The surface that this nanobody covered on RaiA, a bacterial ribosome-associated translation inhibitor, was the face of a helix and the edge of the strand beside it. It offered charged and polar side chains next to a strip of hydrophobic ones.

Target sequence: MKVTLTTRHFEPTQALKERIDKKLGRLDKFGRIDHLEIILELDGRIRKAELIAKLRHEVLTAKGEDHNIYNAFLIAYRKLEHQLRNYEERITSHHK

Starting nanobody: QVQLQESGGGLVQAGGSLRLSCTVSGRTSSIKLMGWFRQAAGKGREFVAAMLSISGWPYHTDSVKGRFTISKDSAKNTMYLQMNSLKPEDTAVYYCAHGSSYSYSEFYDSVVNWGQGTQVTVSS

Folding the sequences together gives this model.
């Protein structure tokens, strides 16, 4: 999995990067993401996160907002996990 | 078991450039940090640069910041150290290493495996 980070209007702390990378391990084990783009932004008092996961035949996106940047990331992360689970169910159909 | 294989060391004139490579093989799922240390003659190993294993986000020690760049190619399971504007003081054996902690401040104490080392010699 290739990972790109874009930050706007702030410099992420090393602690934030470490916490995010720890969470990325579960996505990397999923094995179907070719490229993950992470966009973190301060917009006034709101912290925004967007995750863009490029799969072989599909692009999944998820967004999160919070007053805390890591929580914004977690909101987007959980939405992306849900979309990945649904994707996996579609491609491993049990209709037989 | 993780195995590390360094290459790219050599002799270079001051002001020159060199790129070190570290190929990673084996069970890589436990790797949290990857990085480079160096050891000058008669000294202990000192930290040079590291990156988080999944994202590749880098950290460089102050003495090499702006001159050295750590990076990875995940398709090749290879970590690089691009060394520019080399000085005689950069002369050392360079080691790649991996660690079991996500914390850069704990990296030295969390090293699980070292590479064999590759000599970098910078002549004036």
């Amino acid at each position: 999995m290739k990972v790109t980070l874009t930050t706007r209007h702030f410099e992420p702390t090393q602690a934030l990067k470490e916490r995010i990378d720890k969470k990325l391990g579960r996505l990397d084990k999923f094995g179907r993401i070719d490229h993950l783009e992470i966009i973190l932004e301060l917009d006034g008092r709101i912290r925004k996160a967007e995750l863009i996961a490029k799969l072989r035949h599909e692009v999944l996106t998820a967004k999160g907002e919070d007053h805390n940047i890591y929580n914004a990331f977690l909101i987007a992360y959980r939405k992306l996990e849900h979309q990945l689970r649904n994707y996996e169910e579609r491609i491993t159909s049990h209709h037989k | 078991q993780v195995q590390l294989q360094e290459s790219g060391g050599g002799l270079v004139q001051a002001g020159g450039s060199l790129r070190l490579s570290c190929t990673v093989s084996g069970r890589t799922s436990s790797i949290k940090l990857m990085g480079w240390f160096r050891q000058a003659a008669g000294k202990g190993r000192e930290f040079v640069a590291a990156m988080l294993s999944i994202s590749g986000w880098p950290y460089h020690t102050d003495s090499v910041k702006g001159r050295f760049t750590i990076s990875k190619d995940s398709a090749k399971n290879t970590m690089y150290l691009q060394m520019n504007s080399l000085k005689p003081e950069d002369t050392a054996v360079y080691y790649c290493a991996h660690g079991s902690s996500y914390s850069y401040s704990e990296f030295y104490d969390s090293v699980v495996n070292w590479g064999q080392g590759t000599q970098v010699t910078v002549s004036s």

Every structure and outcome here was computed by a model, and none was measured at the bench. Numbering runs sequentially along each chain, without an antibody scheme. Residues named below with numbers under 50 belong to the target, and the rest to the binder.

At the start, CDR2 lay against the helix and reached across to the strand, while CDR3 met the helix at Q14 and K22. Each round tested a mutation against the best design so far, the working design.

## Round 1: S55R

S55R was predicted to bind far worse. In CDR2, S55 had packed against the target's V3 and hydrogen-bonded to D21 through both backbone and side chain. The arginine variant could not be placed with confidence. Arginine can pair with aspartate, but it was probably too long for a spot where serine already reached.

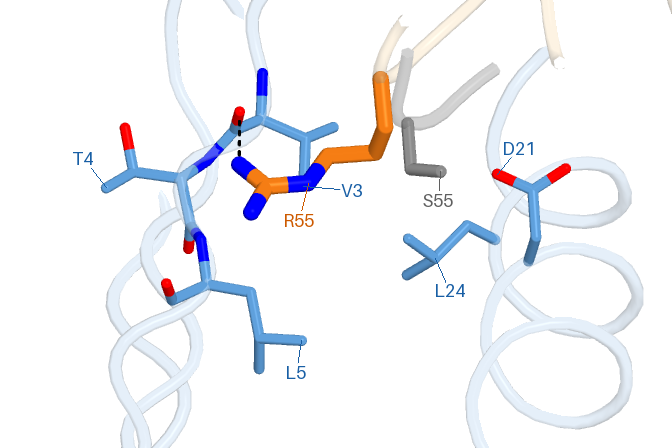
S55R near the target's V3, D21 and L24, with the old side chain gray, the new one orange and target residues blue. The close-ups each come from a single predicted structure, whose polar contacts are dashed; the text follows the consensus of the predictions, so the two can differ.

## Round 2: W57V

W57V also came out far behind in the prediction. The CDR2 tryptophan had lain between strand and helix, against the target's L5, K17, I20 and I38. Valine left no reliable pose, presumably because so short a side chain could not span that largely hydrophobic patch.

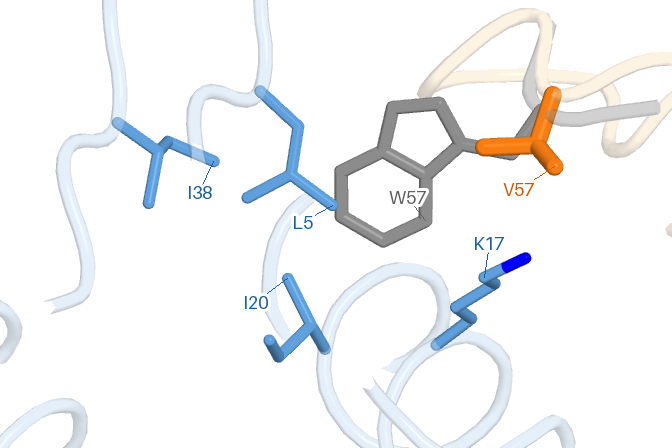
W57V with the target's L5, K17, I20 and I38.

## Round 3: I54K

I54K was inferior by the score. I54, in CDR2, had rested along the helix on D21, L24, G25 and D28, whereas the lysine variant's position was uncertain. The aspartates might seem to invite a positive charge, but nonpolar packing around L24 apparently mattered more.

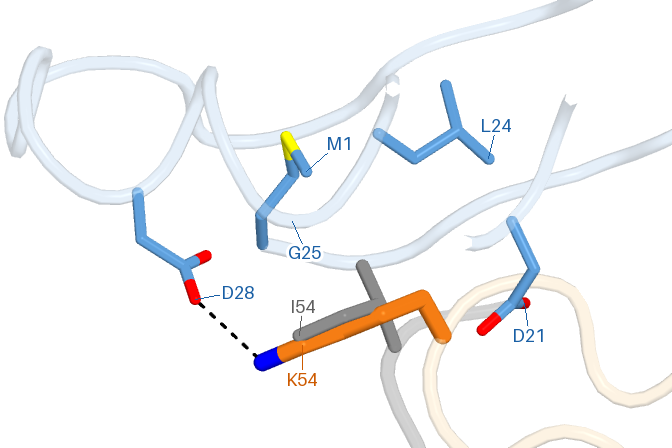
I54K beside the target's D21, L24, G25 and D28.

## Round 4: L52H

L52H was predicted to be severely damaging. This CDR2 leucine had packed against K17, E18 and D21, charged target residues whose carbon stems can still support a nonpolar neighbor. With histidine, no dependable complex emerged, suggesting that a rigid, polar ring fitted poorly there.

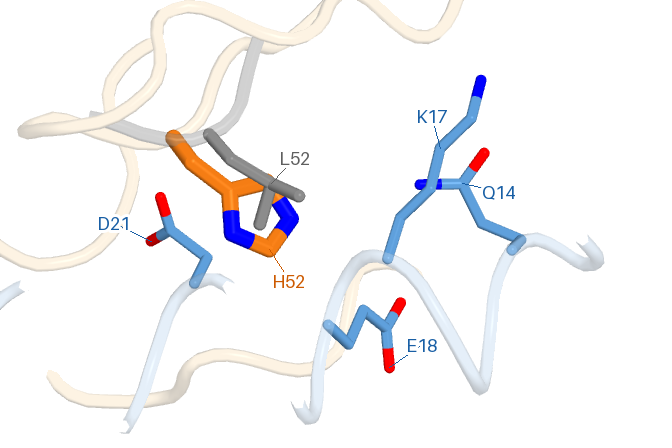
L52H facing the target's K17, E18 and D21.

## Round 5: Y104H

Y104H was predicted to be tolerated, scoring about level with the working design, and was not kept. In CDR3, tyrosine had packed on the target's Q14, while histidine only grazed Q14 and E18. That packing seemed to contribute little at this stage.

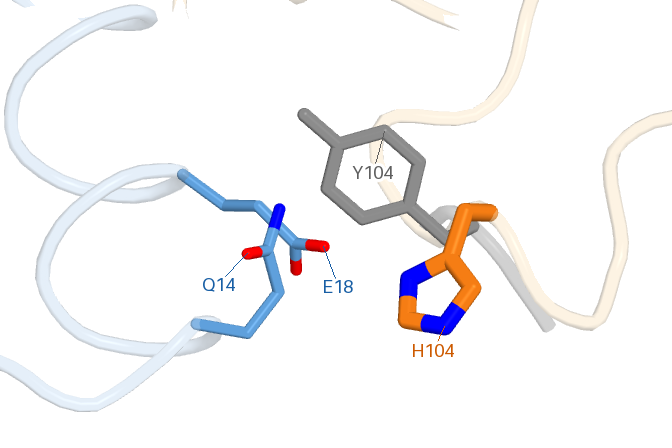
Y104H next to the target's Q14 and E18.

## Round 6: S103Y

The prediction put S103Y behind the working design. The CDR3 serine had only brushed the target's E18, and tyrosine, far from adding a defined contact, left the pose in doubt. There may have been too little room for a ring.

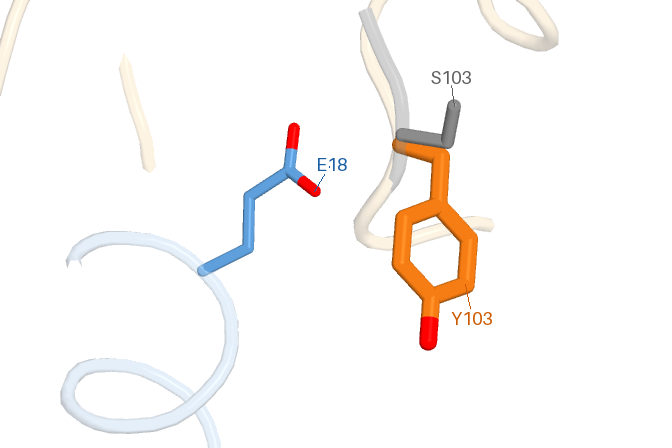
S103Y and the target's E18.

## Round 7: L52W

With L52W, predicted binding was much worse. Leucine's packing on K17, E18 and D21 gave way to an unresolved interface. Tryptophan is largely hydrophobic, so the likelier trouble was bulk, which could have held CDR2 away from the helix.

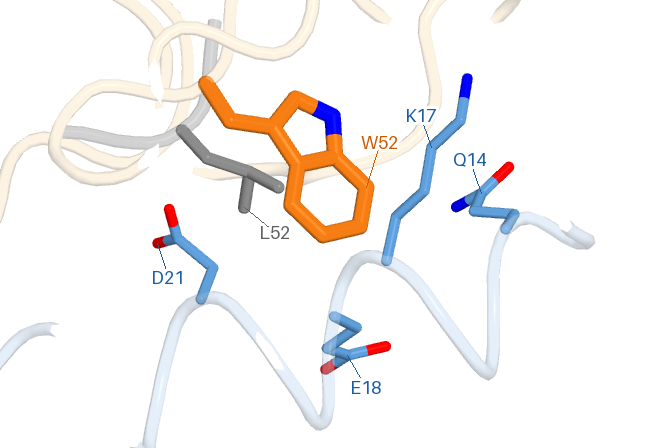
L52W with the target's K17, E18 and D21.

## Round 8: I54L

I54L came out ahead in the prediction and became the working design. Leucine kept the packing on L24 and D28, gave up that on D21 and G25, and formed a backbone hydrogen bond to D21. Elsewhere, W57 gained packing on the target's P12, Y59 on Q14, and Y102 on D21. Moving the side chain's branch one carbon outward may have let the loop settle while preserving its hydrophobic character.

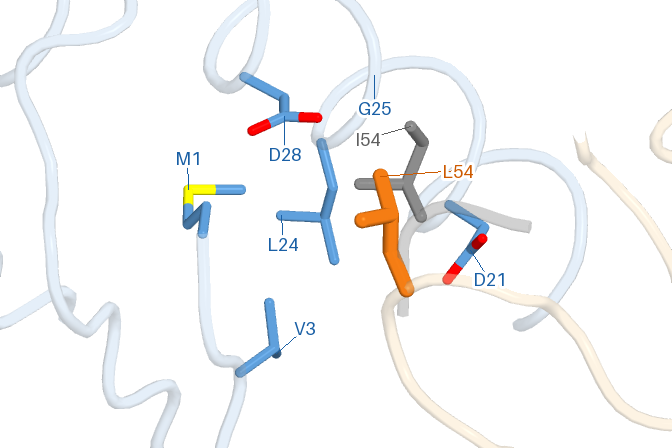
I54L among the target's M1, D21, L24, G25 and D28.

## Round 9: W57F

By the score, W57F was greatly inferior. Tryptophan now contacted the target's L5, T7, P12, K17 and I20, and phenylalanine yielded no trustworthy pose. Taken with valine, this suggested that being hydrophobic or even aromatic was not enough, and that the patch needed the broad indole ring.

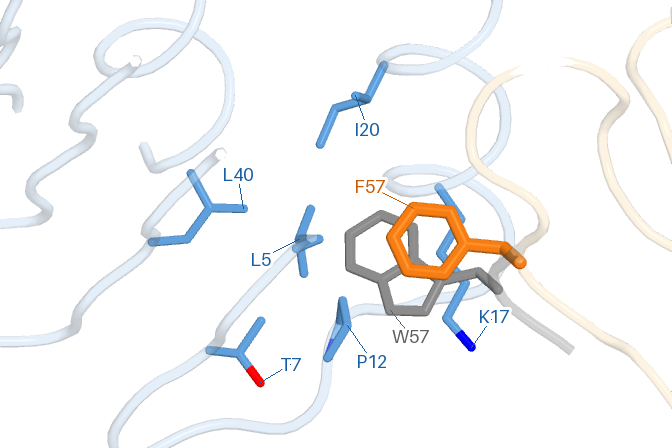
W57F near the target's L5, T7, P12, K17 and I20.

## Round 10: S55R

S55R, now on the L54 background, was again predicted to bind far worse. Serine had still been hydrogen-bonding to D21 through backbone and side chain, and arginine again left the placement uncertain. The neighboring leucine had apparently not made the site any more accommodating.

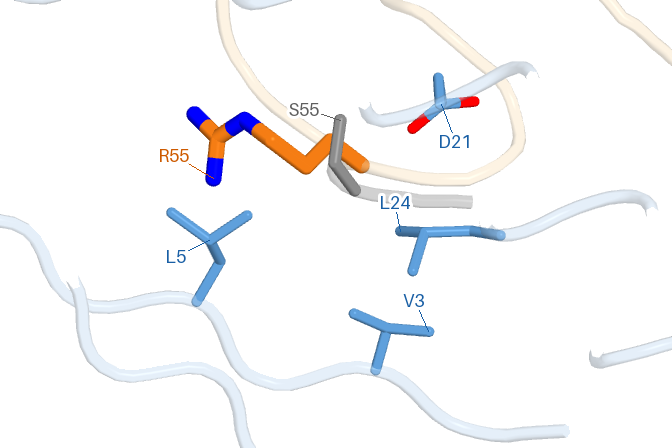
S55R laid onto the earlier design's pose, with the target's V3, L5, D21 and L24.

## Round 11: S55G

S55G fell far behind in the prediction. Glycine removed the hydroxyl that bonded to the target's D21, and the model found no convincing arrangement for the complex. Smallness alone did not suffice, so the hydroxyl probably mattered, although a looser backbone could also have contributed.

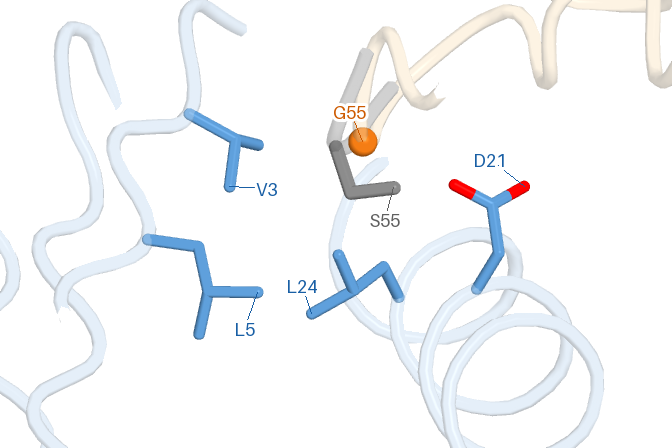
S55G beside the target's V3, L5, D21 and L24.

## Round 12: P58G

P58G was predicted to be damaging. The backbone of P58, in CDR2, had hydrogen-bonded to the target's K17, which glycine only skimmed. Glycine has the same carbonyl to offer, so its flexibility may have let that group drift out of position.

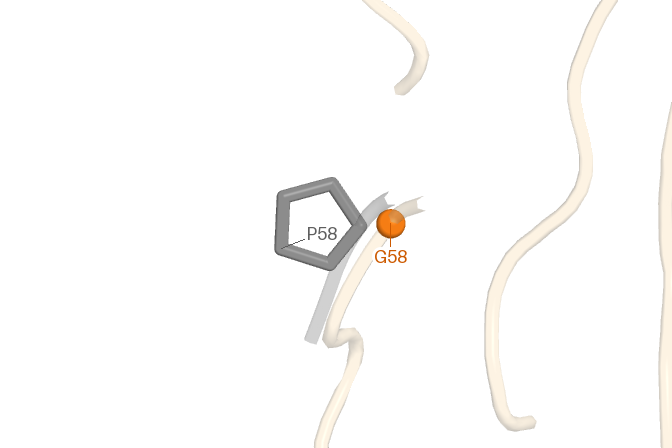
P58G, with no target residue close enough to be drawn.

## Round 13: Y104R

Y104R proved far inferior by the score. Y104 by now packed on Q14 and E18, with a backbone hydrogen bond to E18. Arginine gave no credible pose despite the nearby glutamate. Since histidine had been tolerated in the earlier design, a ring may suit this position better than a long, charged chain.

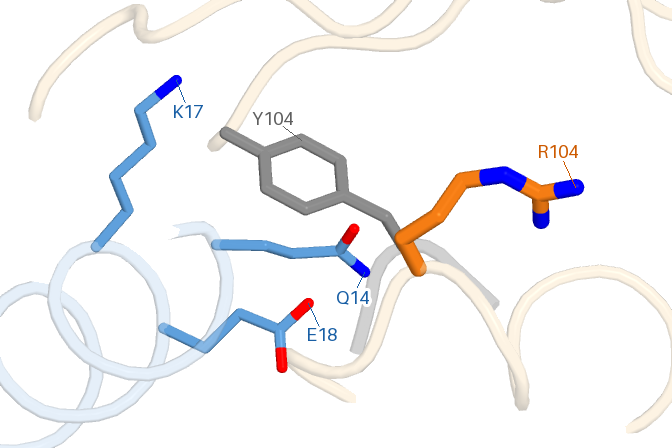
Y104R near the target's Q14, K17 and E18.

## Round 14: L52F

L52F was predicted to bind worse. Phenylalanine retained leucine's packing on K17 and D21 and added E18, but L54 lost its backbone bond to D21 and Y104 its packing on E18. The ring seemed to gain local contact at its neighbors' expense.

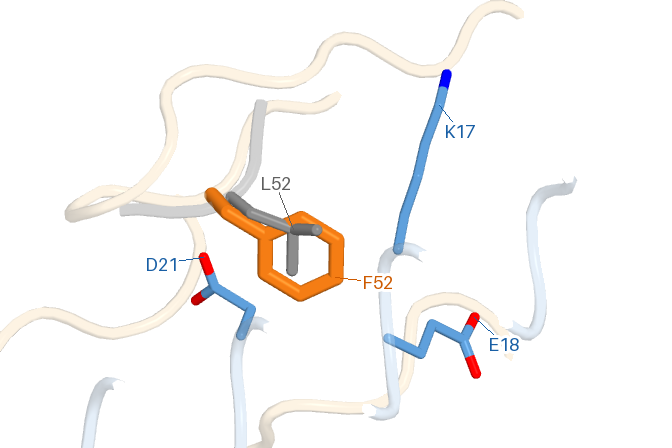
L52F against the target's K17, E18 and D21.

## Round 15: L52I

L52I made essentially no difference to the score and was not adopted. Isoleucine packed on D21 but no longer on K17. Y59 took up packing on K17 and bonded to its backbone, and L54 reached the target's M1. Meanwhile L54 and S55 lost their backbone bonds to D21, and W57 left P12. Gains and losses apparently balanced.

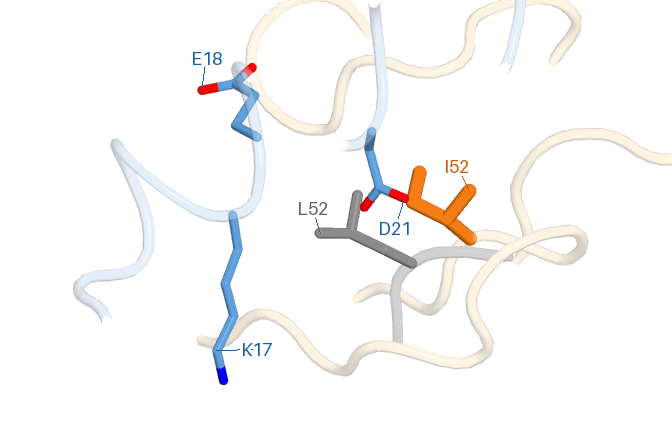
L52I alongside the target's K17, E18 and D21.

## Round 16: L52V

L52V was predicted to be advantageous and joined L54 in the working design. Valine likewise kept D21 and released K17, and the pose shifted. Y59 gained the same contacts with K17, W57 gained packing on D21, and the losses matched those with isoleucine. The smaller side chain may have allowed a better seating against the helix, though such similar contacts do not fully explain why only valine came out ahead.

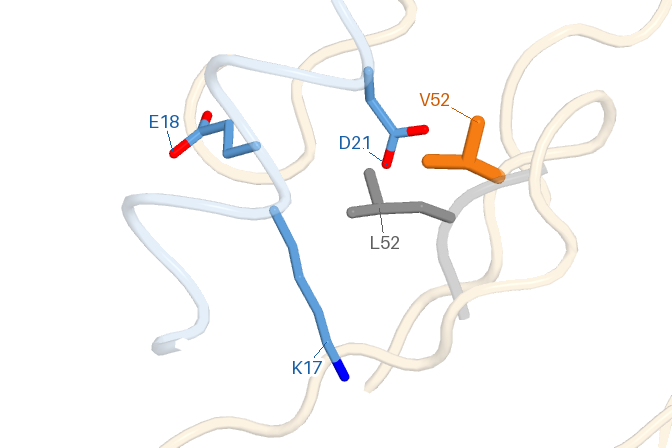
L52V with the target's K17, E18 and D21.

## Round 17: P58T

P58T was superior by the score and was kept. In the shifted pose, proline had only glancing contact with the target's Q14, whereas threonine restored a backbone hydrogen bond to K17. Y102 gained a hydrogen bond to D28, and W57 lost its packing on D21. Threonine, less constrained than proline but more so than glycine, perhaps helped by positioning the backbone.

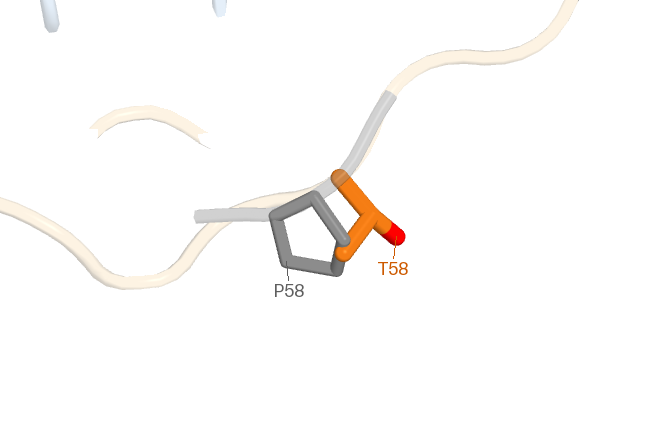
P58T, shown without target residues because none lay near enough to draw.

## The resulting design

The best design overall carried L52V, I54L and P58T. It came out far ahead of the start in the prediction, with a confidently modelled interface.

Final nanobody: QVQLQESGGGLVQAGGSLRLSCTVSGRTSSIKLMGWFRQAAGKGREFVAAMVSLSGWTYHTDSVKGRFTISKDSAKNTMYLQMNSLKPEDTAVYYCAHGSSYSYSEFYDSVVNWGQGTQVTVSS

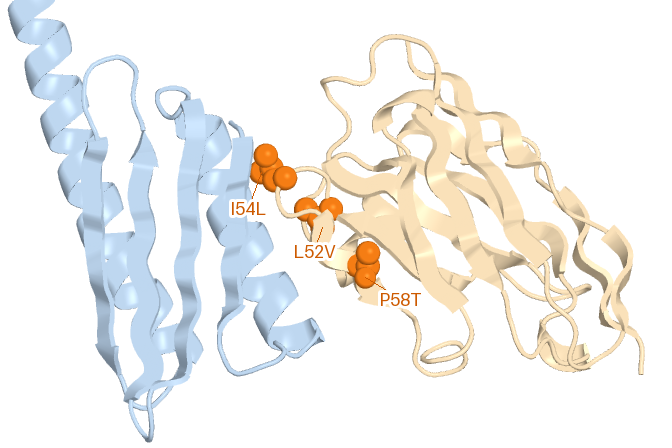
The whole final complex, with the target pale blue, the binder pale orange and the side chains that differ from the start as orange spheres.

## What this target wants

The predictions favor an interface built around CDR2. That means tryptophan at 57 against the target's L5, K17 and I20, serine at 55 bonding to D21, and leucine at 54 against M1, L24 and D28. Position 52 did best with a small aliphatic side chain, valine, resting on D21, and position 58 with threonine, whose backbone bonded to K17.

Polar contacts along the helix completed the modelled interface. Y59 bonded to D21 and to the backbone of K17 and E18, and the backbone of framework H60 bonded to Q14. In CDR3, Y102 bonded to D28, Y104 to Q14, and S103 and S105 to E18. Y59, H60, Y102 and S105 were never mutated, so their importance remained untested.

The predictions argue against rings at 52, tyrosine at 103, smaller side chains at 57, and glycine at 55 or 58. They also disfavor lysine at 54 and arginine at 55 or 104. Acidic as parts of this helix are, the predictions rewarded close fit and well-placed hydrogen bonds over added positive charge.